# Reading a Nanobody Interface on a Lipoyl-Binding Domain

A tryptophan, with its broad indole ring, stands out on one strand of our target, a bacterial lipoyl-binding domain-containing protein. Acidic side chains lie nearby, and a lysine sits on another strand.

Target sequence: MPDLKLAFTAEELGAEKGLLVKWEKELGDWVRKHEVIAICQTNGRKISLKAPVQGVLQKILVEANAYFDAGTVLGILRTVMGGT

Starting nanobody: QVQLQESGGGLVQAGGSLTLSCAVSGLTGGGYSDGWFRQAPGKEREFVAAIKIRTGRTYYTDSVKGRFTISRDNAKNTVFLQMNSLKPEDTAVYYCAASTIRRDPATGLRETILYWGQGTQVTVSS

Predicted complex (target, then binder):
């Protein structure tokens, strides 16, 4: 099952940098497709990191209250898509 | 060797009840959470319910809230799914899952390891 990198593109972020305000999910938590995983902020605007597919939050790479650049991998989602 | 063994599936009429169980063996050092997932023919596997082992906190997908209850016998490392008020749309293969958190000693980073059972069929007839 593939691991997905959780990141904002510069286009999604609308800026070069963001602030990771808090994680809404803990390491090991199950997440559903489109569920909010973390709350971020850029240029005073709130933006949510959402799961692109269902899975398990496998790694957290950027802590709460840390700045990050666009494209930085914030965490890893282990996908749990069904089938062979 | 980690093994997850589901049981309790079967054929049941709409409105009926079933209890699924999943015995987890071989997971040394303890687990982080257990969960239930399901996959109907031609559909993706979907989350149903999870329980955090340490706190007992439970999570459910919206379509099963109020009808399904996840629970755990910590002494036996066994997780259960009580399914009440079953509907034909609950028909699926139900998979048990277990997770653990480990720290990679080389990097210090924590990671989640996920294990799956083989599945048990639940069929709800109208």
């Amino acid at each position: 099952m593939p691991d997905l990198k959780l990141a904002f593109t510069a286009e999604e972020l609308g800026a070069e940098k963001g602030l990771l305000v808090k994680w809404e999910k803990e390491l090991g938590d199950w997440v559903r497709k489109h569920e909010v995983i973390a709350i971020c902020q850029t240029n005073g605007r709130k933006i949510s990191l959402k799961a692109p597919v269902q899975g398990v939050l496998q790694k957290i790479l950027v802590e709460a209250n840390a700045y990050f650049d666009a494209g930085t991998v914030l965490g890893i989602l282990r996908t749990v898509m069904g089938g062979t | 060797q980690v093994q997850l063994q589901e049981s309790g599936g079967g054929l049941v009429q709409a409105g009926g009840s079933l209890t699924l169980s999943c015995a987890v063996s071989g997971l040394t050092g303890g687990g982080y959470s257990d969960g239930w997932f399901r996959q109907a023919p031609g559909k993706e596997r979907e989350f149903v319910a999870a329980i955090k082992i340490r706190t007992g906190r439970t999570y459910y997908t919206d379509s099963v809230k109020g009808r399904f209850t996840i629970s755990r016998d910590n002494a036996k490392n066994t997780v259960f799914l009580q399914m009440n008020s079953l509907k034909p749309e609950d028909t699926a293969v139900y998979y048990c899952a277990a997770s653990t958190i480990r720290r990679d000693p080389a990097t210090g980073l924590r990671e989640t390891i996920l294990y799956w059972g083989q599945g048990t069929q639940v069929t709800v007839s109208s």

Every structure and effect described here is computed rather than measured. Numbering runs sequentially along each chain, following no antibody scheme. Each candidate is built on, and compared with, the best design so far, which we call the reference.

## p.Tyr32Phe/p.Ile101Ser

On the matter of p.Tyr32Phe/p.Ile101Ser, predicted binding suffers. In the reference, CDR1's Tyr32 hydrogen-bonds to the target's Glu26, Asp29 and Leu27 backbone, while CDR3's Ile101 rests against Leu27. The mutations remove a hydroxyl and a hydrophobic contact, but the candidate has no reliable placement, so we cannot apportion the loss.

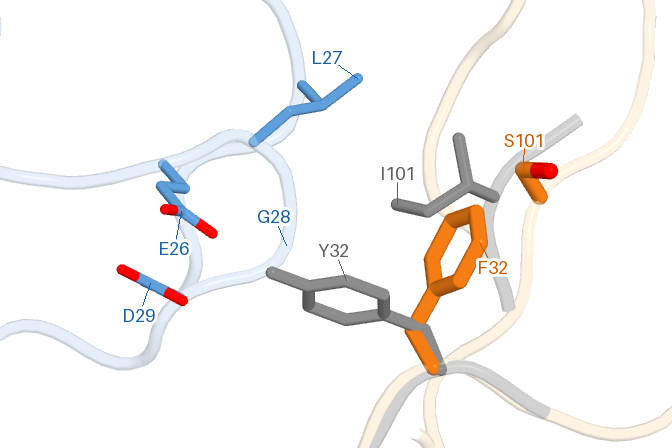
The p.Tyr32Phe/p.Ile101Ser candidate is overlaid on the earlier pose, with old side chains gray, new ones orange, and target residues Glu26 to Asp29 blue. In every panel, a dashed line is a polar contact in that particular model; only those that persist from model to model count as bonds in the text.

## p.Arg110Lys/p.Glu111Thr/p.Leu114Gly

If p.Arg110Lys/p.Glu111Thr/p.Leu114Gly is introduced, binding is expected to weaken. These CDR3 positions originally meet the target's Leu27, Lys59 (through a salt bridge) and Val56, respectively. Glycine may also loosen the loop, but with the new pose uncertain, the cause stays open.

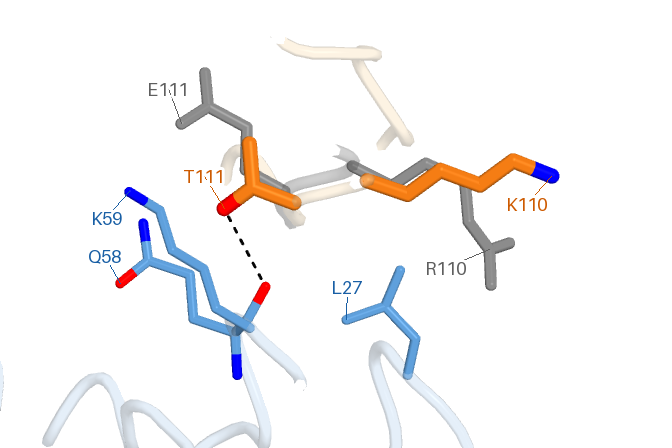
Mutations p.Glu111Thr and p.Arg110Lys appear beside target Leu27, Gln58 and Lys59.

## p.Thr112Ile/p.Leu114Tyr

With p.Thr112Ile/p.Leu114Tyr, the binder is predicted to hold the target about as before. Isoleucine gives up threonine's hydrogen bonds to the target's Gly28 and Leu57 backbone but keeps the main-chain pairing with Gln58. Binder Tyr114 touches target Val56 and Met81. The pose shifts, and binder Tyr32 loses its bonds to target Glu26 and Asp29. Gains and losses seem to cancel, and the reference stands.

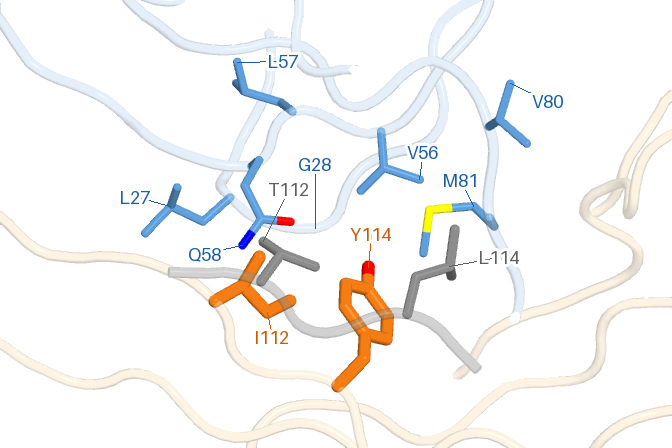
Mutations p.Thr112Ile/p.Leu114Tyr are shown with target residues including Val56, Gln58 and Met81.

## p.Tyr32Phe/p.Ser99Arg/p.Glu111Lys

Computationally, the binder carrying p.Tyr32Phe/p.Ser99Arg/p.Glu111Lys compares unfavorably with the reference. Besides removing the CDR1 hydroxyl, it enlarges CDR3's Ser99, which has no steady target contact, and reverses the charge facing target Lys59. Repulsion or crowding is plausible, but no dependable pose emerges to check either.

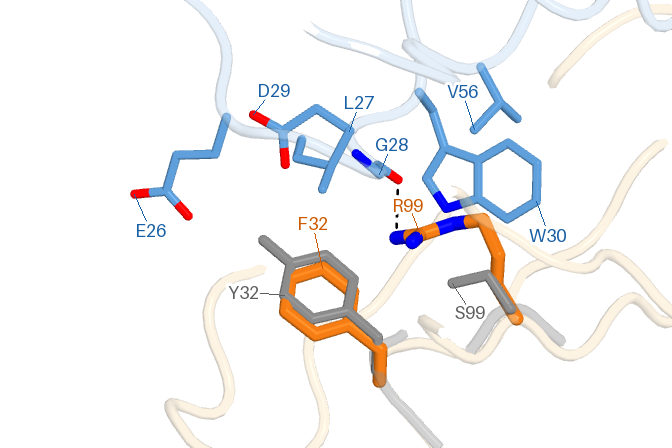
Mutations p.Tyr32Phe and p.Ser99Arg are shown near target Glu26 to Trp30 and Val56.

## p.Tyr32Val

Incorporating p.Tyr32Val boosts predicted affinity. Valine surrenders the tyrosine's hydrogen bonds and keeps only its contact with target Gly28, while binder Ser99 gains a hydrogen bond to that glycine's backbone. We infer that a smaller side chain lets the binder settle better here, which is worth more than the lost bonds. This candidate becomes the reference.

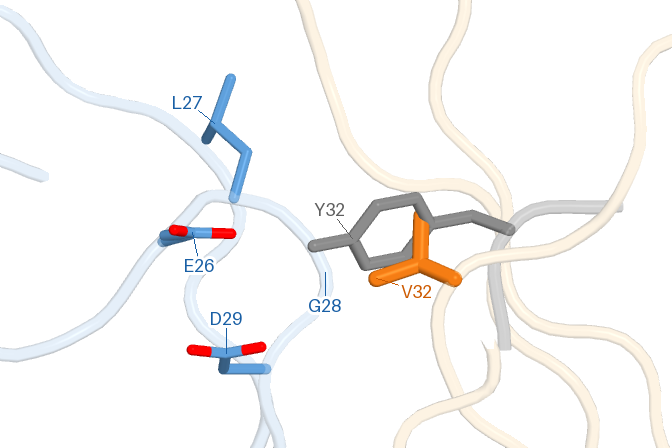
Mutation p.Tyr32Val faces target Glu26, Leu27, Gly28 and Asp29.

## p.Glu111Thr

On the matter of p.Glu111Thr, predicted binding is essentially unaffected. In this reference, binder Glu111 lies against target Lys59 without forming a salt bridge. Threonine keeps that contact and adds target Gln58, so the negative charge appears dispensable. We retain glutamate.

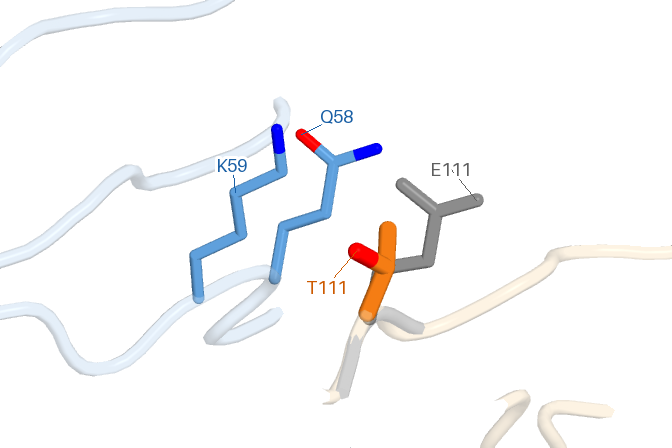
Mutation p.Glu111Thr is shown beside target Gln58 and Lys59.

## p.Thr112Ala/p.Leu114Ala

If p.Thr112Ala/p.Leu114Ala is introduced, binding is expected to improve greatly. Binder Ala112 loses threonine's bonds to the target's Gly28 and Leu57 but preserves main-chain pairing with Gln58. Position 114 trades target Val56 for Trp30. That tryptophan also gains a contact with binder Ser99 and a hydrogen bond with the backbone of binder Ser33.

Trimming CDR3 probably lets the binder close around the indole, though we cannot credit either alanine separately. Both enter the new reference.

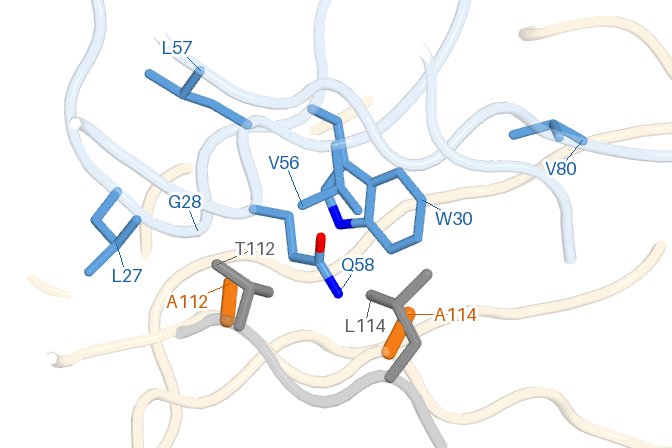
Mutations p.Thr112Ala/p.Leu114Ala are shown with target residues including Trp30, Val56 and Gln58.

## p.Ser33Phe

With p.Ser33Phe, the binder is predicted to grip the target far less avidly. This CDR1 position exchanges its backbone hydrogen bond to target Trp30 for contacts with Gly28, Asp29 and Trp30. Meanwhile, binder Ala50 and Ser99 lose touch with the tryptophan. The added ring seems to disrupt a close fit, so touching more residues need not help.

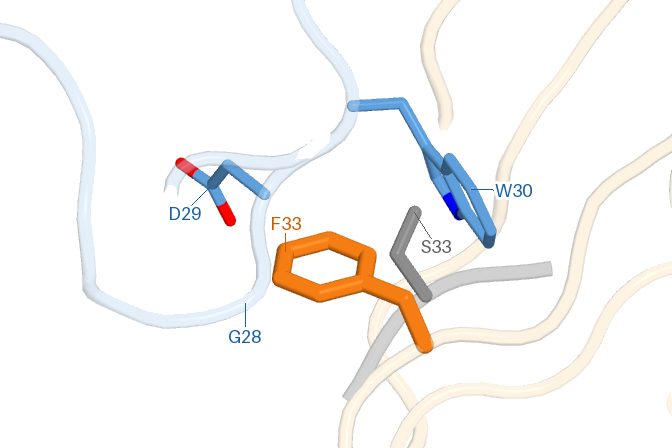
Mutation p.Ser33Phe is shown against target Gly28, Asp29 and Trp30.

## p.Ser99Phe

Computationally, the binder carrying p.Ser99Phe falls far below the reference. Serine hydrogen-bonds to the target's Gly28 backbone and nestles against Trp30, whereas phenylalanine meets Val56 instead. The backbone bonds from binder Ser33 to target Trp30 and from framework Arg45 to target Gln54 also vanish, suggesting that bulk here unsettles the wider interface.

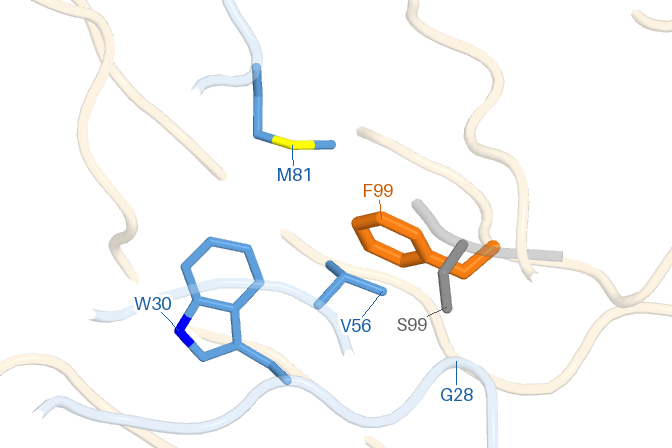
Mutation p.Ser99Phe is shown among target Gly28, Trp30, Val56 and Met81.

## p.Ser33Phe/p.Ala98Phe/p.Ala112Tyr

Incorporating p.Ser33Phe/p.Ala98Phe/p.Ala112Tyr sharply reduces predicted affinity. Aromatic rings replace binder Ser33 and Ala98, which respectively bond to and graze target Trp30, and Ala112, which pairs with target Gln58. No trustworthy pose results. Since p.Ser33Phe is very costly by itself, we learn little about the other mutations.

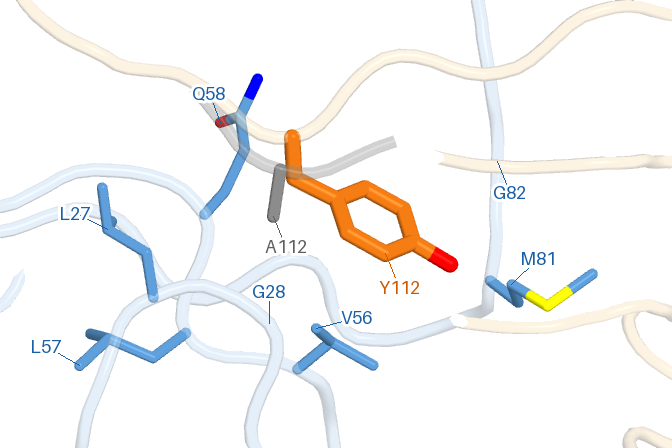
Mutation p.Ala112Tyr is shown near target residues including Gly28, Val56 and Gln58.

## p.Leu109Glu

On the matter of p.Leu109Glu, predicted binding hardly moves. CDR3's Leu109 only brushes target Leu61, while glutamate forms a salt bridge with target Lys59. However, binder Glu111, which bridges to that lysine in the current reference, loses its bridge. The lysine apparently just changes partners, and the mutation is not kept.

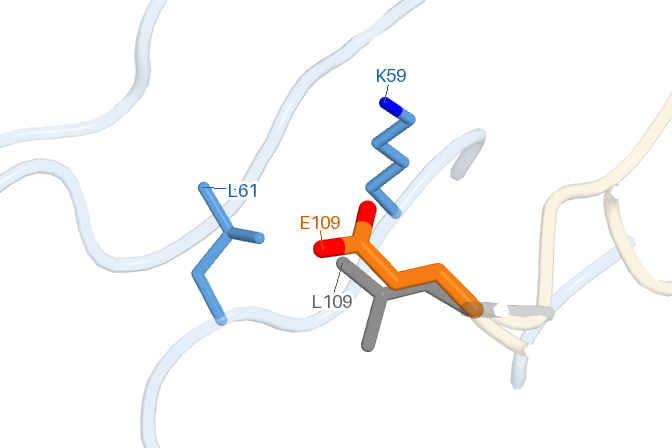
Mutation p.Leu109Glu is shown with target Lys59 and Leu61.

## p.Tyr59His/p.Ala112Ser

If p.Tyr59His/p.Ala112Ser is introduced, binding is expected to stay about the same. CDR2's Tyr59 skims the target's Lys25 and Glu35, and histidine makes no lasting contact. Binder Ser112 keeps the pairing with target Gln58 and restores a hydrogen bond to the Leu57 backbone. A small polar residue seems tolerated there, but the reference is unchanged.

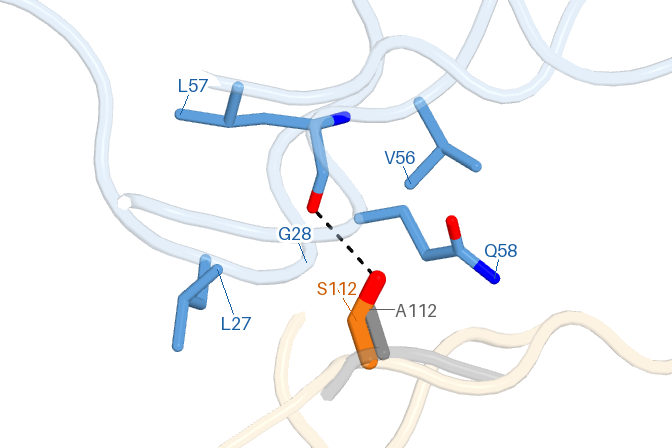
Mutation p.Ala112Ser is shown beside target residues including Leu57 and Gln58.

## p.Lys52Gly/p.Ile101Asn/p.Leu109Ile

With p.Lys52Gly/p.Ile101Asn/p.Leu109Ile, the binder is predicted to bind less avidly. Glycine removes the salt bridges from CDR2's Lys52 to target Glu26 and Asp29. Binder Asn101 still meets target Leu27, and Ile109 remains marginal. Binder Arg110 also leaves target Leu27, and binder Glu111 loses its bridge to target Lys59. Losing the charge at 52 is a reasonable suspect, though it is not tested alone.

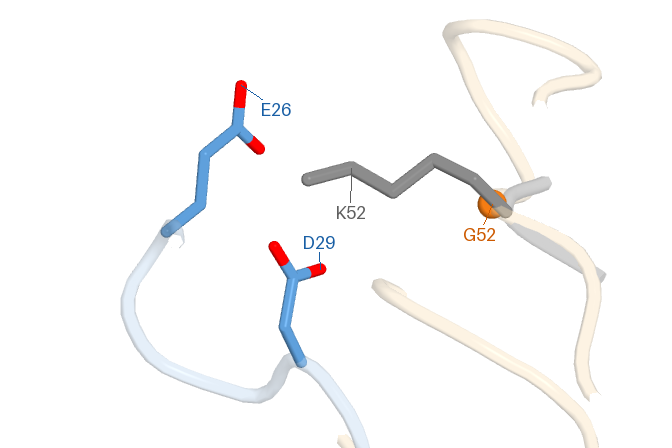
Mutation p.Lys52Gly is shown opposite target Glu26 and Asp29.

## p.Arg54His

Computationally, the binder carrying p.Arg54His performs comparably to the reference. CDR2's Arg54 forms a salt bridge with target Glu26, while histidine makes no persistent contact. The bridge may be redundant because binder Lys52 already serves that glutamate. Arginine stays.

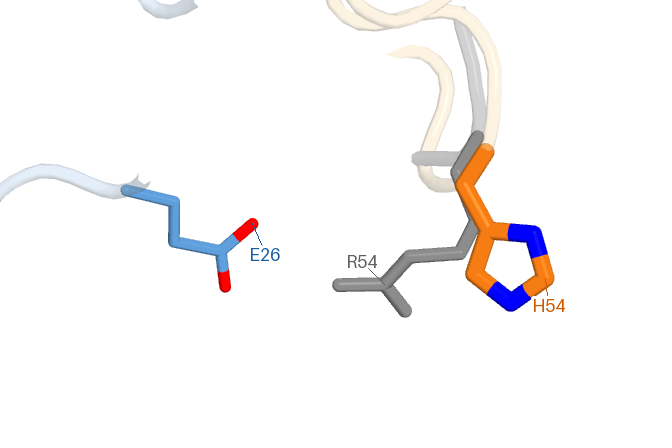
Mutation p.Arg54His is shown near target Glu26.

## p.Ser99Met

Incorporating p.Ser99Met greatly reduces predicted affinity. Methionine touches the target's Gly28 and Val56 but lacks serine's hydrogen bond and Trp30 contact. As with phenylalanine, binder Ser33 and Arg45 lose their backbone bonds, and here binder Val32 also leaves target Gly28. A flexible chain fares poorly just as a ring does, suggesting that size, the missing hydroxyl, or both are responsible.

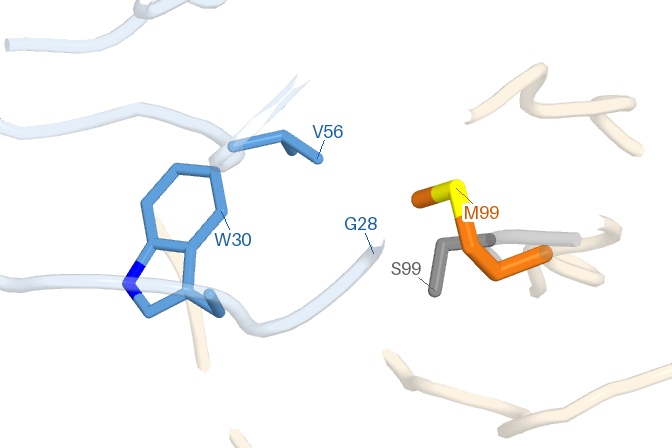
Mutation p.Ser99Met is shown among target Gly28, Trp30 and Val56.

## p.Ile101Val/p.Leu109Glu/p.Glu111Thr

On the matter of p.Ile101Val/p.Leu109Glu/p.Glu111Thr, predicted binding improves. Binder Val101 preserves the contact with target Leu27. Binder Glu109 takes over the salt bridge to target Lys59, while Thr111 hydrogen-bonds to that lysine and leans on target Gln58.

Earlier, p.Leu109Glu and p.Glu111Thr each made little difference alone. Together they may share the lysine without competing, although valine could also contribute. All three mutations are kept.

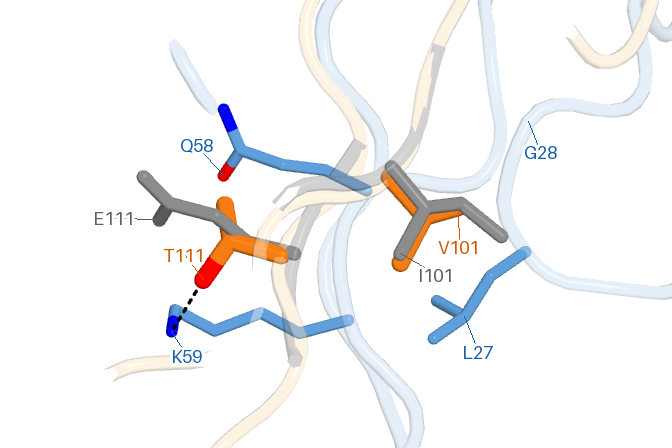
Mutations p.Glu111Thr and p.Ile101Val are shown with target Leu27, Gly28, Gln58 and Lys59.

## What the target asks of a binder

The last candidate is the best overall, with a confidently modelled interface and far better predicted binding than the start. It carries p.Tyr32Val/p.Ile101Val/p.Leu109Glu/p.Glu111Thr/p.Thr112Ala/p.Leu114Ala.

Final nanobody: QVQLQESGGGLVQAGGSLTLSCAVSGLTGGGVSDGWFRQAPGKEREFVAAIKIRTGRTYYTDSVKGRFTISRDNAKNTVFLQMNSLKPEDTAVYYCAASTVRRDPATGERTAIAYWGQGTQVTVSS

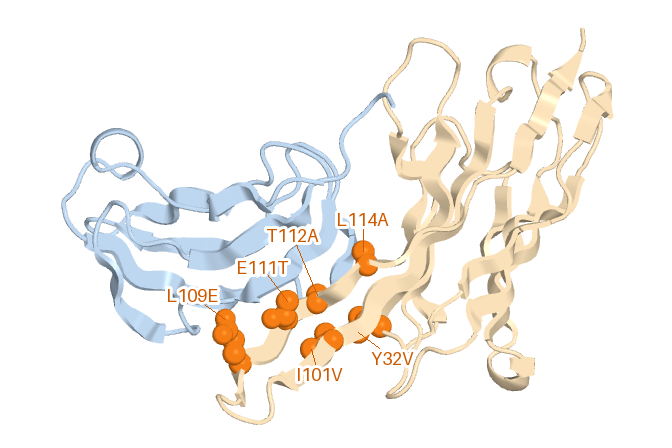
The final complex shows the target in pale blue, the binder in pale orange, and side chains differing from the start as orange spheres.

The predictions favor a close fit around the target's Trp30 and Gly28. The framework's Phe37 and Trp116 supply aromatic contacts to the indole, while the binder's loops bring compact side chains: Val32, Ser33, Ala97, Ser99 and Ala114. Binder position 112 pairs with target Gln58 through its backbone, and alanine or serine suits it.

Around this center, the favored design offers Lys52 to the target's Glu26 and Asp29, Val101 and Arg110 to its Leu27, and the acid and hydroxyl of Glu109 and Thr111 to its Lys59.

Above all, the predictions argue against bulk at binder positions 33 and 99. They also give little reason to chase an extra salt bridge to a target residue that already has a partner.